# Reading a nanobody interface on an HxsD-like protein

The surface this nanobody covers on its target, an HxsD-like protein from Negativicutes, consists mainly of two helical stretches and a neighbouring loop. It mixes hydrophobic, aromatic and charged side chains.

Target sequence: MNDSRDVKKSIMREYPQLLYPRSVIEQAVSDYAHICRIDLQTGPQVTICRFYDSRAPLQLTVQEFSNYLIELINKRGTSCLS

Starting nanobody (VHH) sequence: QVQLQESGGGLVQAGGSLRLSCVASGRTVSGLIMVWFRQAPGKERKFVAAIGSRTIVYAESVKGRFTISRDNAKNTVHLQMNSLKPEDTAVYYCHSLDRAWKADYWGKGTQVTVSS

The two are predicted to dock like this:
Amino acid sequence: MNDSRDVKKSIMREYPQLLYPRSVIEQAVSDYAHICRIDLQTGPQVTICRFYDSRAPLQLTVQEFSNYLIELINKRGTSCLS
Amino acid sequence: QVQLQESGGGLVQAGGSLRLSCVASGRTVSGLIMVWFRQAPGKERKFVAAIGSRTIVYAESVKGRFTISRDNAKNTVHLQMNSLKPEDTAVYYCHSLDRAWKADYWGKGTQVTVSS
């Protein structure tokens, strides 16, 4: 109940599709499903993620998610090069 | 499975310091979000501090007094508690969020008692 005020609080991030493939974002959303709720909205050039109901502090969760996207992208880049 | 063991609690006078440790096994702490919560008698469990890969967040009531840190070599997360107040009296719990196993784990807690 200490976070009831924040249950409806959300953070939005935009991820350019040129840099962040949708499949990478979908994998990260699946990996974070038990940590927070993430709603996806795909536009013509960006994917918008809305984060809420986080079991960790919301701002930390969003930054950790963004870092995770970069890690996943780097793994794909390494696989493509090798 | 992640298993968490807290230590470092005890009785201390107001103004004093304690250093809590949370040792993880089963996974490295570097891949986890680690969170400290506390629960005072008769009250709900409350957030204290969290540490991710590059981000640290504190509850307002502990900013400037508590410091969370991670020692990846020892697979341990610490909570340095300075300038302790009687209001800090609680059982402190270590909590991990593991995206790879899609699970979370709690330690059994360590008692901190701050006498006035």

All structures and outcomes here reflect how a prediction model sees the interface; none comes from an experiment. Residues are numbered sequentially along each chain, not by an antibody scheme. Each mutant carries one substitution in the nanobody and is compared with the reference, the best design so far.

## 1. What does Ile51Val do in CDR2?

Result: The mutant is inferior by the score. Ile51 only grazes the target's Leu60, yet with the shorter valine the model cannot place the nanobody reliably. So faint a contact hardly explains this; isoleucine may instead support the loop's shape.

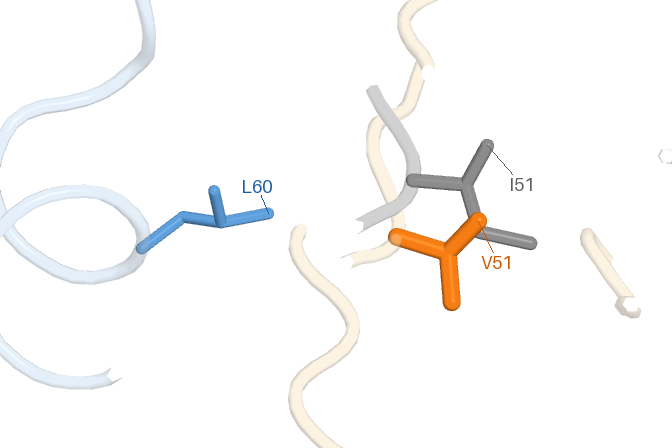
Ile51Val beside target Leu60, with the old side chain gray, the new one orange and target residues blue. Dashes in these pictures mark polar contacts in a single prediction; the text counts only contacts that most of the models share.

## 2. What does Gly52Lys do in CDR2?

Result: By the score, lysine is inferior. Gly52 lightly touches target Leu60 and Glu64, while the mutant has no dependable pose. Lysine could in principle pair with Glu64, but there may be no room for it.

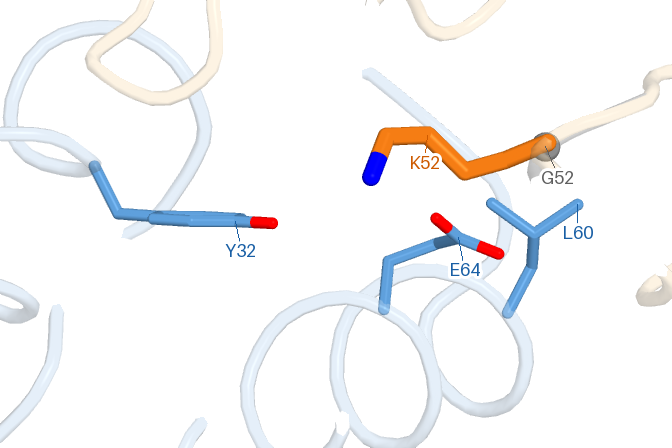
Gly52Lys, laid onto the earlier design's pose, with target Tyr32, Leu60 and Glu64.

## 3. How does Val35Leu fare in CDR1?

Result: This mutant is superior by the score and becomes the reference. Val35 has no consistent contact with the target, whereas leucine packs against Ala56 in the target's loop. The extra carbon probably lets it reach a small hydrophobic surface that valine misses.

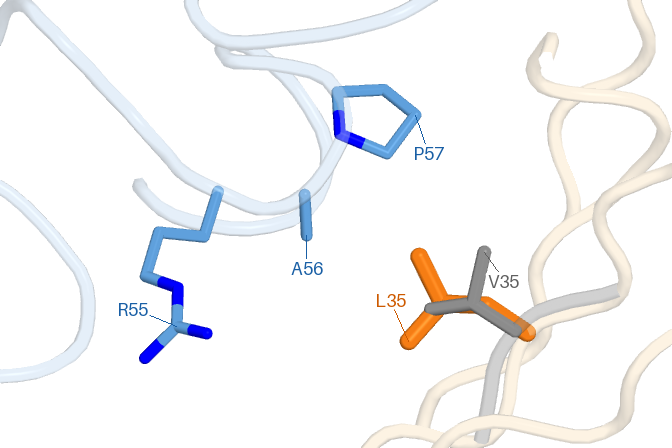
Val35Leu with target Arg55, Ala56 and Pro57.

## 4. What follows from Leu97Tyr in CDR3?

Result: The score rates tyrosine inferior. Leu97 nestles against target Ile35, Arg55 and Ala56, and the mutant's placement is uncertain. A broad, rigid ring probably fits this spot poorly.

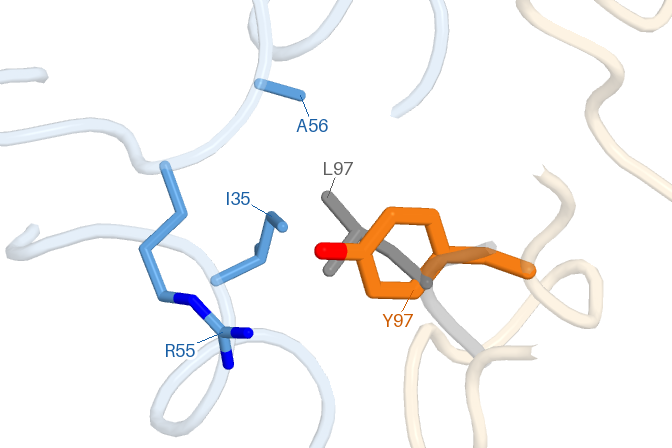
Leu97Tyr with target Ile35, Arg55 and Ala56.

## 5. What does Trp101Arg do in CDR3?

Result: Arginine is superior by the score, so the reference now carries Leu35 and Arg101. Neither tryptophan nor arginine here touches the target consistently. Nearby, the binder's Arg99 gains packing against target Asp31 and loses its salt bridge to Glu71. The benefit may be indirect, through loop shape or charge, but the contacts do not settle it.

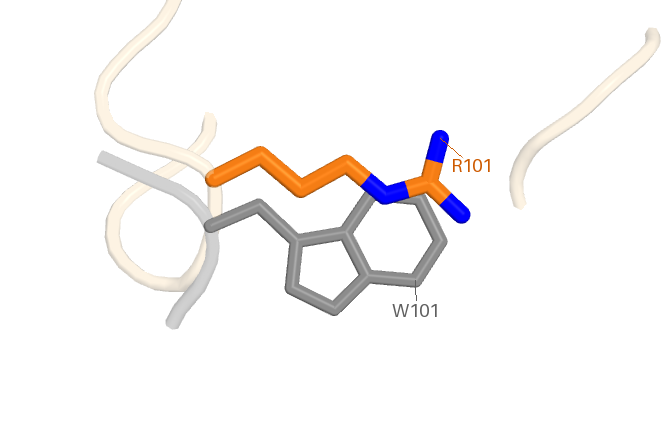
Trp101Arg, with no target residue close enough to be drawn.

## 6. How does Arg99Tyr fare in CDR3?

Result: The substitution is inferior by the score. Arg99 lies against target Asp31, Tyr32 and Tyr68. Tyrosine keeps both aromatic neighbours but trades Asp31 for Ile35, and a backbone hydrogen bond between the binder's Asp104 and target His34 disappears. Arginine may suit this site because it can both lie along rings and complement nearby acids.

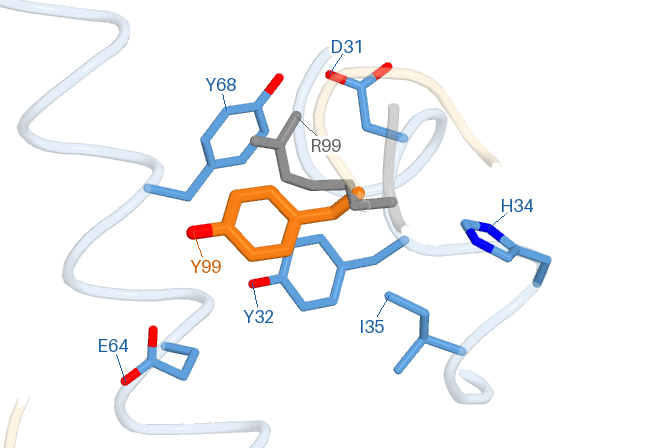
Arg99Tyr with target Asp31, Tyr32, His34, Ile35, Glu64 and Tyr68.

## 7. What follows from Leu97Ile in CDR3?

Result: The two are about level by the score, and Leu97 stays. Isoleucine, similarly sized and branched, covers the same target residues: Ile35, Arg55 and Ala56. Elsewhere, the binder's Thr55 gains hydrogen bonds to target Glu64 and its Arg99 reaches Ile35, while Asp104 loses the backbone bond to His34.

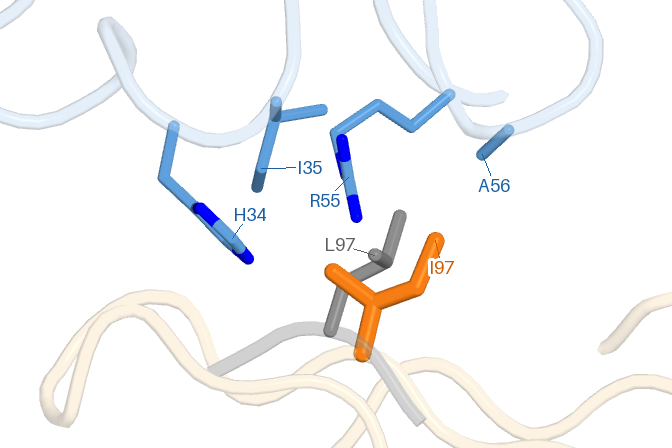
Leu97Ile with target His34, Ile35, Arg55 and Ala56.

## 8. What does Gly52Val do in CDR2?

Result: Valine is far inferior by the score. Glycine's light touch on target Leu60 and Glu64 gives way to an unreliable pose. Since charged and hydrophobic replacements both lose ground, the position probably needs glycine's small size or backbone freedom.

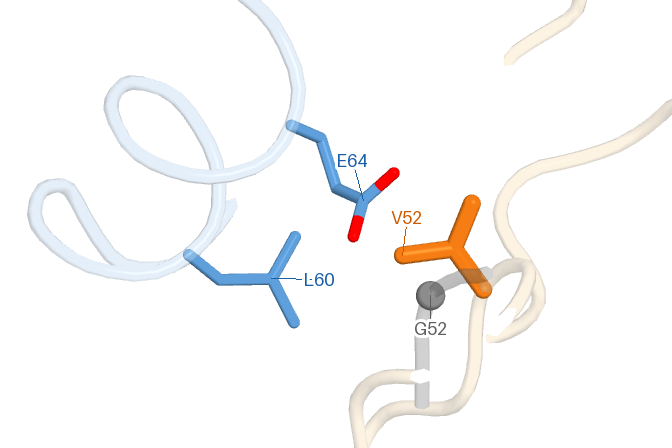
Gly52Val with target Leu60 and Glu64.

## 9. How does Leu97Tyr fare with Arg101 present?

Result: By the score, it is far inferior to the current reference. Once more, leucine's packing against target Ile35, Arg55 and Ala56 is replaced by a complex the model cannot settle. The ring appears unsuitable in either background.

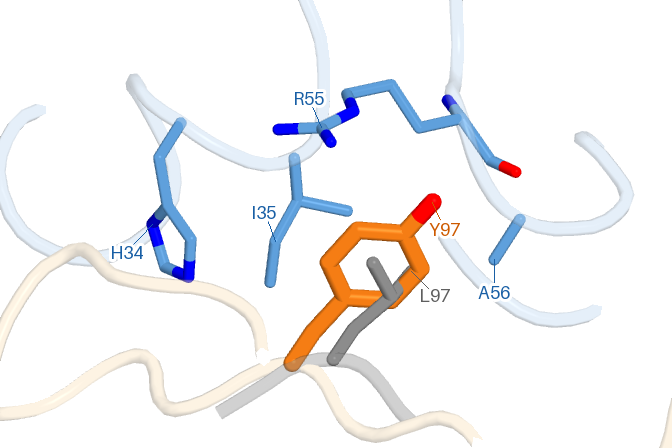
Leu97Tyr with target His34, Ile35, Arg55 and Ala56.

## 10. What follows from Lys102Trp in CDR3?

Result: The score marks this mutant as far inferior. Lys102 donates a hydrogen bond to the backbone of target Ser30, whereas tryptophan merely brushes His34. The binder's Arg99 also leaves target Asp31. A flexible chain with a charged tip seems better able to reach the helix backbone than a bulky ring.

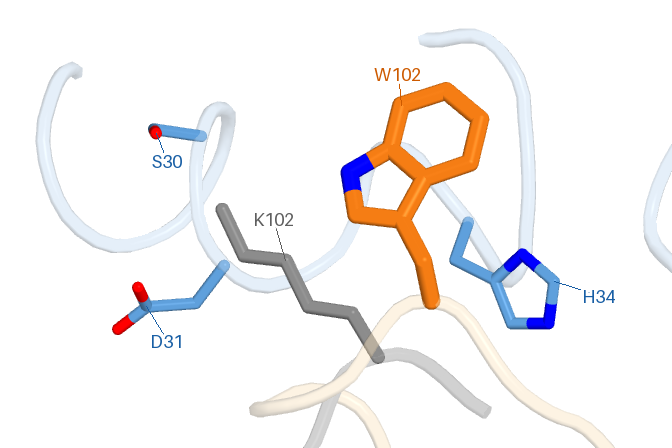
Lys102Trp with target Ser30, Asp31 and His34.

## 11. What does Thr55Ser do in CDR2?

Result: The score is essentially unchanged, and Thr55 is retained. Both residues rest against target Leu60, and serine adds hydrogen bonds to Gln63 and Glu64. Extra bonds need not improve a design, perhaps because exposed polar groups already bond well with water.

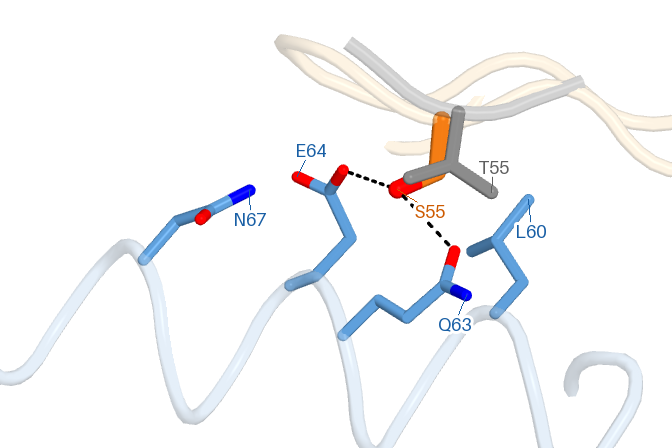
Thr55Ser with target Leu60, Gln63, Glu64 and Asn67.

## 12. How does Leu35Asp fare in CDR1?

Result: Aspartate proves inferior by the score. It gives up leucine's contact with target Ala56 and finds no steady partner, even with the target's Arg55 nearby. The binder's Ile33 now meets Ala56 and its Arg99 meets target Ile35, without making up the loss. A short, charged group seems a poor match for alanine's methyl.

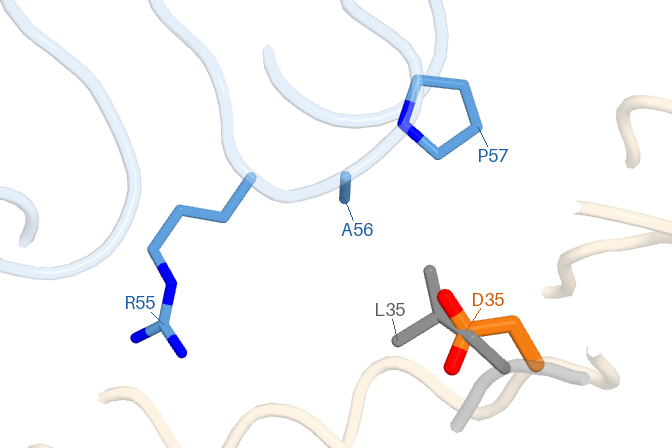
Leu35Asp with target Arg55, Ala56 and Pro57.

## 13. What follows from Leu35Val in CDR1?

Result: Returning to the starting residue is inferior by the score. The contact with target Ala56 vanishes, although the binder's Thr55 gains a hydrogen bond to Glu64 and its Arg99 packs against target Ile35. This reversal supports the idea that position 35 needs reach as well as hydrophobicity.

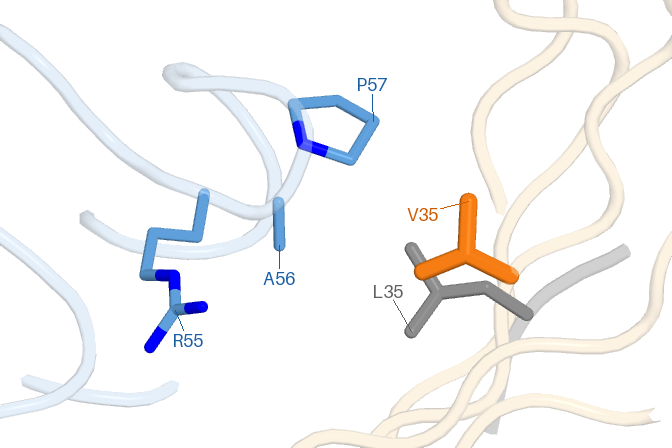
Leu35Val with target Arg55, Ala56 and Pro57.

## 14. What does Leu97Met do in CDR3?

Result: The mutant is far inferior by the score, although methionine keeps leucine's target partners, Ile35, Arg55 and Ala56. The binder's Arg99 trades target Asp31 for a salt bridge with Glu71, and Asp104 loses its backbone bond to His34. These shifts do not clearly explain so large a drop. A compact, branched side chain may hold the loop better than a flexible one.

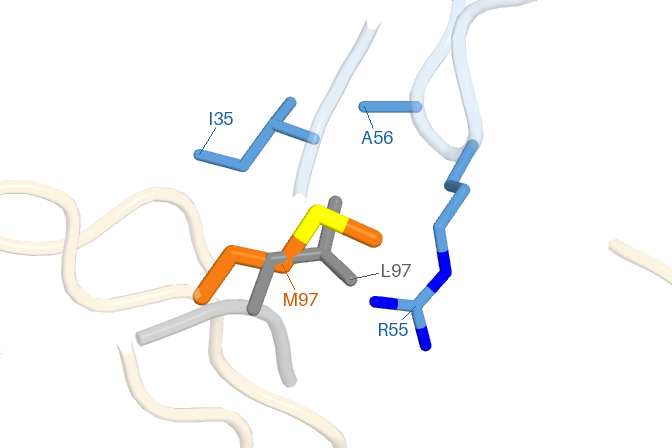
Leu97Met with target Ile35, Arg55 and Ala56.

## 15. How does Ala103Gly fare in CDR3?

Result: Glycine comes out inferior by the score. Both residues only skim target His34. A backbone hydrogen bond to that histidine shifts from the binder's Asp104 to its Asp98, and Arg99 loses contact with target Asp31. Removing the methyl group may loosen the loop.

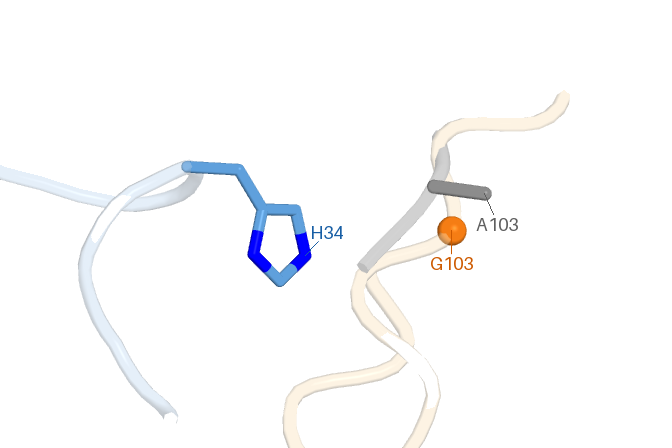
Ala103Gly with target His34.

## 16. What follows from Ile33Asn in CDR1?

Result: By the score, asparagine is far inferior. Ile33 presses against target Leu60 and Glu64, and without it no convincing pose emerges. A polar amide is probably a poor cover for leucine and the carbon stem of glutamate.

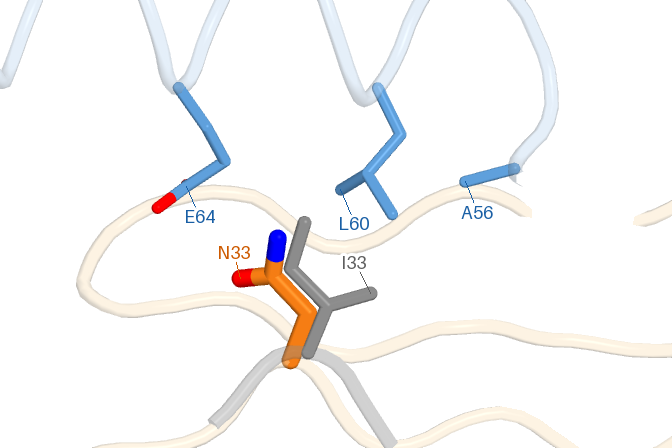
Ile33Asn with target Ala56, Leu60 and Glu64.

## 17. What does Leu35Arg do in CDR1?

Result: The score places arginine as far inferior. In place of leucine's packing against target Ala56, it hydrogen bonds to the backbone of target Arg55, bringing two positive charges close together. Repulsion and crowding plausibly disturb its neighbours: the binder's Leu97 loses Ala56, Arg99 swaps Asp31 for a Glu71 salt bridge, and Asp104 loses its backbone bond to His34.

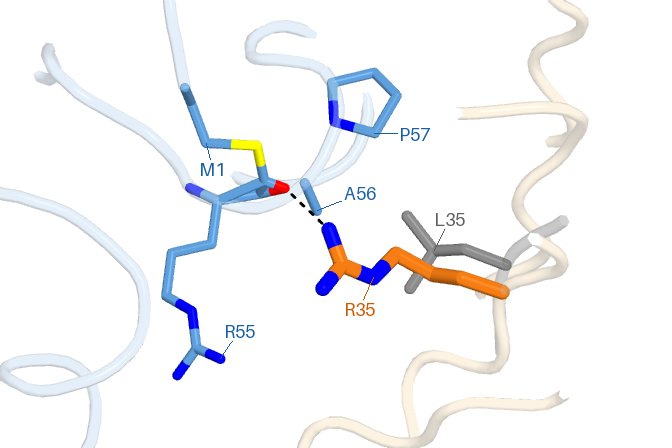
Leu35Arg with target Met1, Arg55, Ala56 and Pro57.

## 18. How does Arg54Trp fare in CDR2?

Result: Tryptophan is superior by the score and enters the reference. Arg54 offers only a backbone hydrogen bond to target Glu64. Tryptophan keeps it and spreads its ring across Glu64, Asn67, Tyr68 and Glu71, which probably accounts for the gain. The binder's Thr55 also gains packing and hydrogen bonds with Glu64, while Ser53 loses one bond to Glu64 and Asp104 loses its backbone bond to His34.

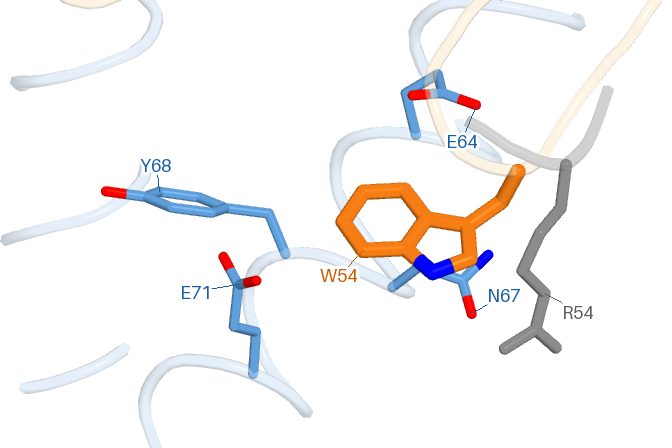
Arg54Trp with target Glu64, Asn67, Tyr68 and Glu71.

## The resulting design

The best design combines Val35Leu, Trp101Arg and Arg54Trp. It is far superior to the start by the score, and its interface is predicted with confidence.

Final sequence: QVQLQESGGGLVQAGGSLRLSCVASGRTVSGLIMLWFRQAPGKERKFVAAIGSWTIVYAESVKGRFTISRDNAKNTVHLQMNSLKPEDTAVYYCHSLDRARKADYWGKGTQVTVSS

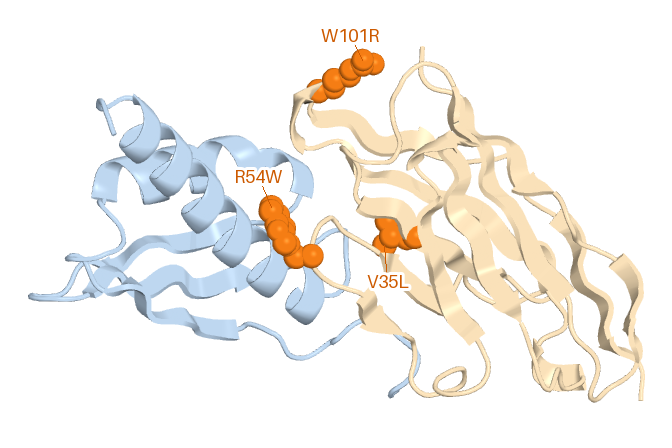
The whole final complex, with the target pale blue, the binder pale orange and the side chains that differ from the start as orange spheres.

## What this target wants from a binder

Around the target's loop, the predictions favor well-fitted hydrophobic side chains: binder Leu35 against Ala56, and leucine or isoleucine at 97 against Ile35, Arg55 and Ala56. The binder's Phe47 and Val57 cover target Pro57, and Asp104 forms a salt bridge with target Arg55, though none of these three was varied.

Along the helix bearing target Leu60 and Glu64, they favor a hydrophobic Ile33, a broad aromatic Trp54, and threonine or serine at 55, with Ile51 and Gly52 left intact. On the other helix, they favor binder Arg99 against Asp31 and Tyr32, Lys102 bonding to the Ser30 backbone, and Ala103 beside His34. Arginine is preferred to tryptophan at 101, despite making no steady contact.

The predictions argue against charged or shorter residues at binder position 35, asparagine at 33, lysine or valine at 52, tyrosine or methionine at 97, the aromatic replacements tried at 99 and 102, and glycine at 103.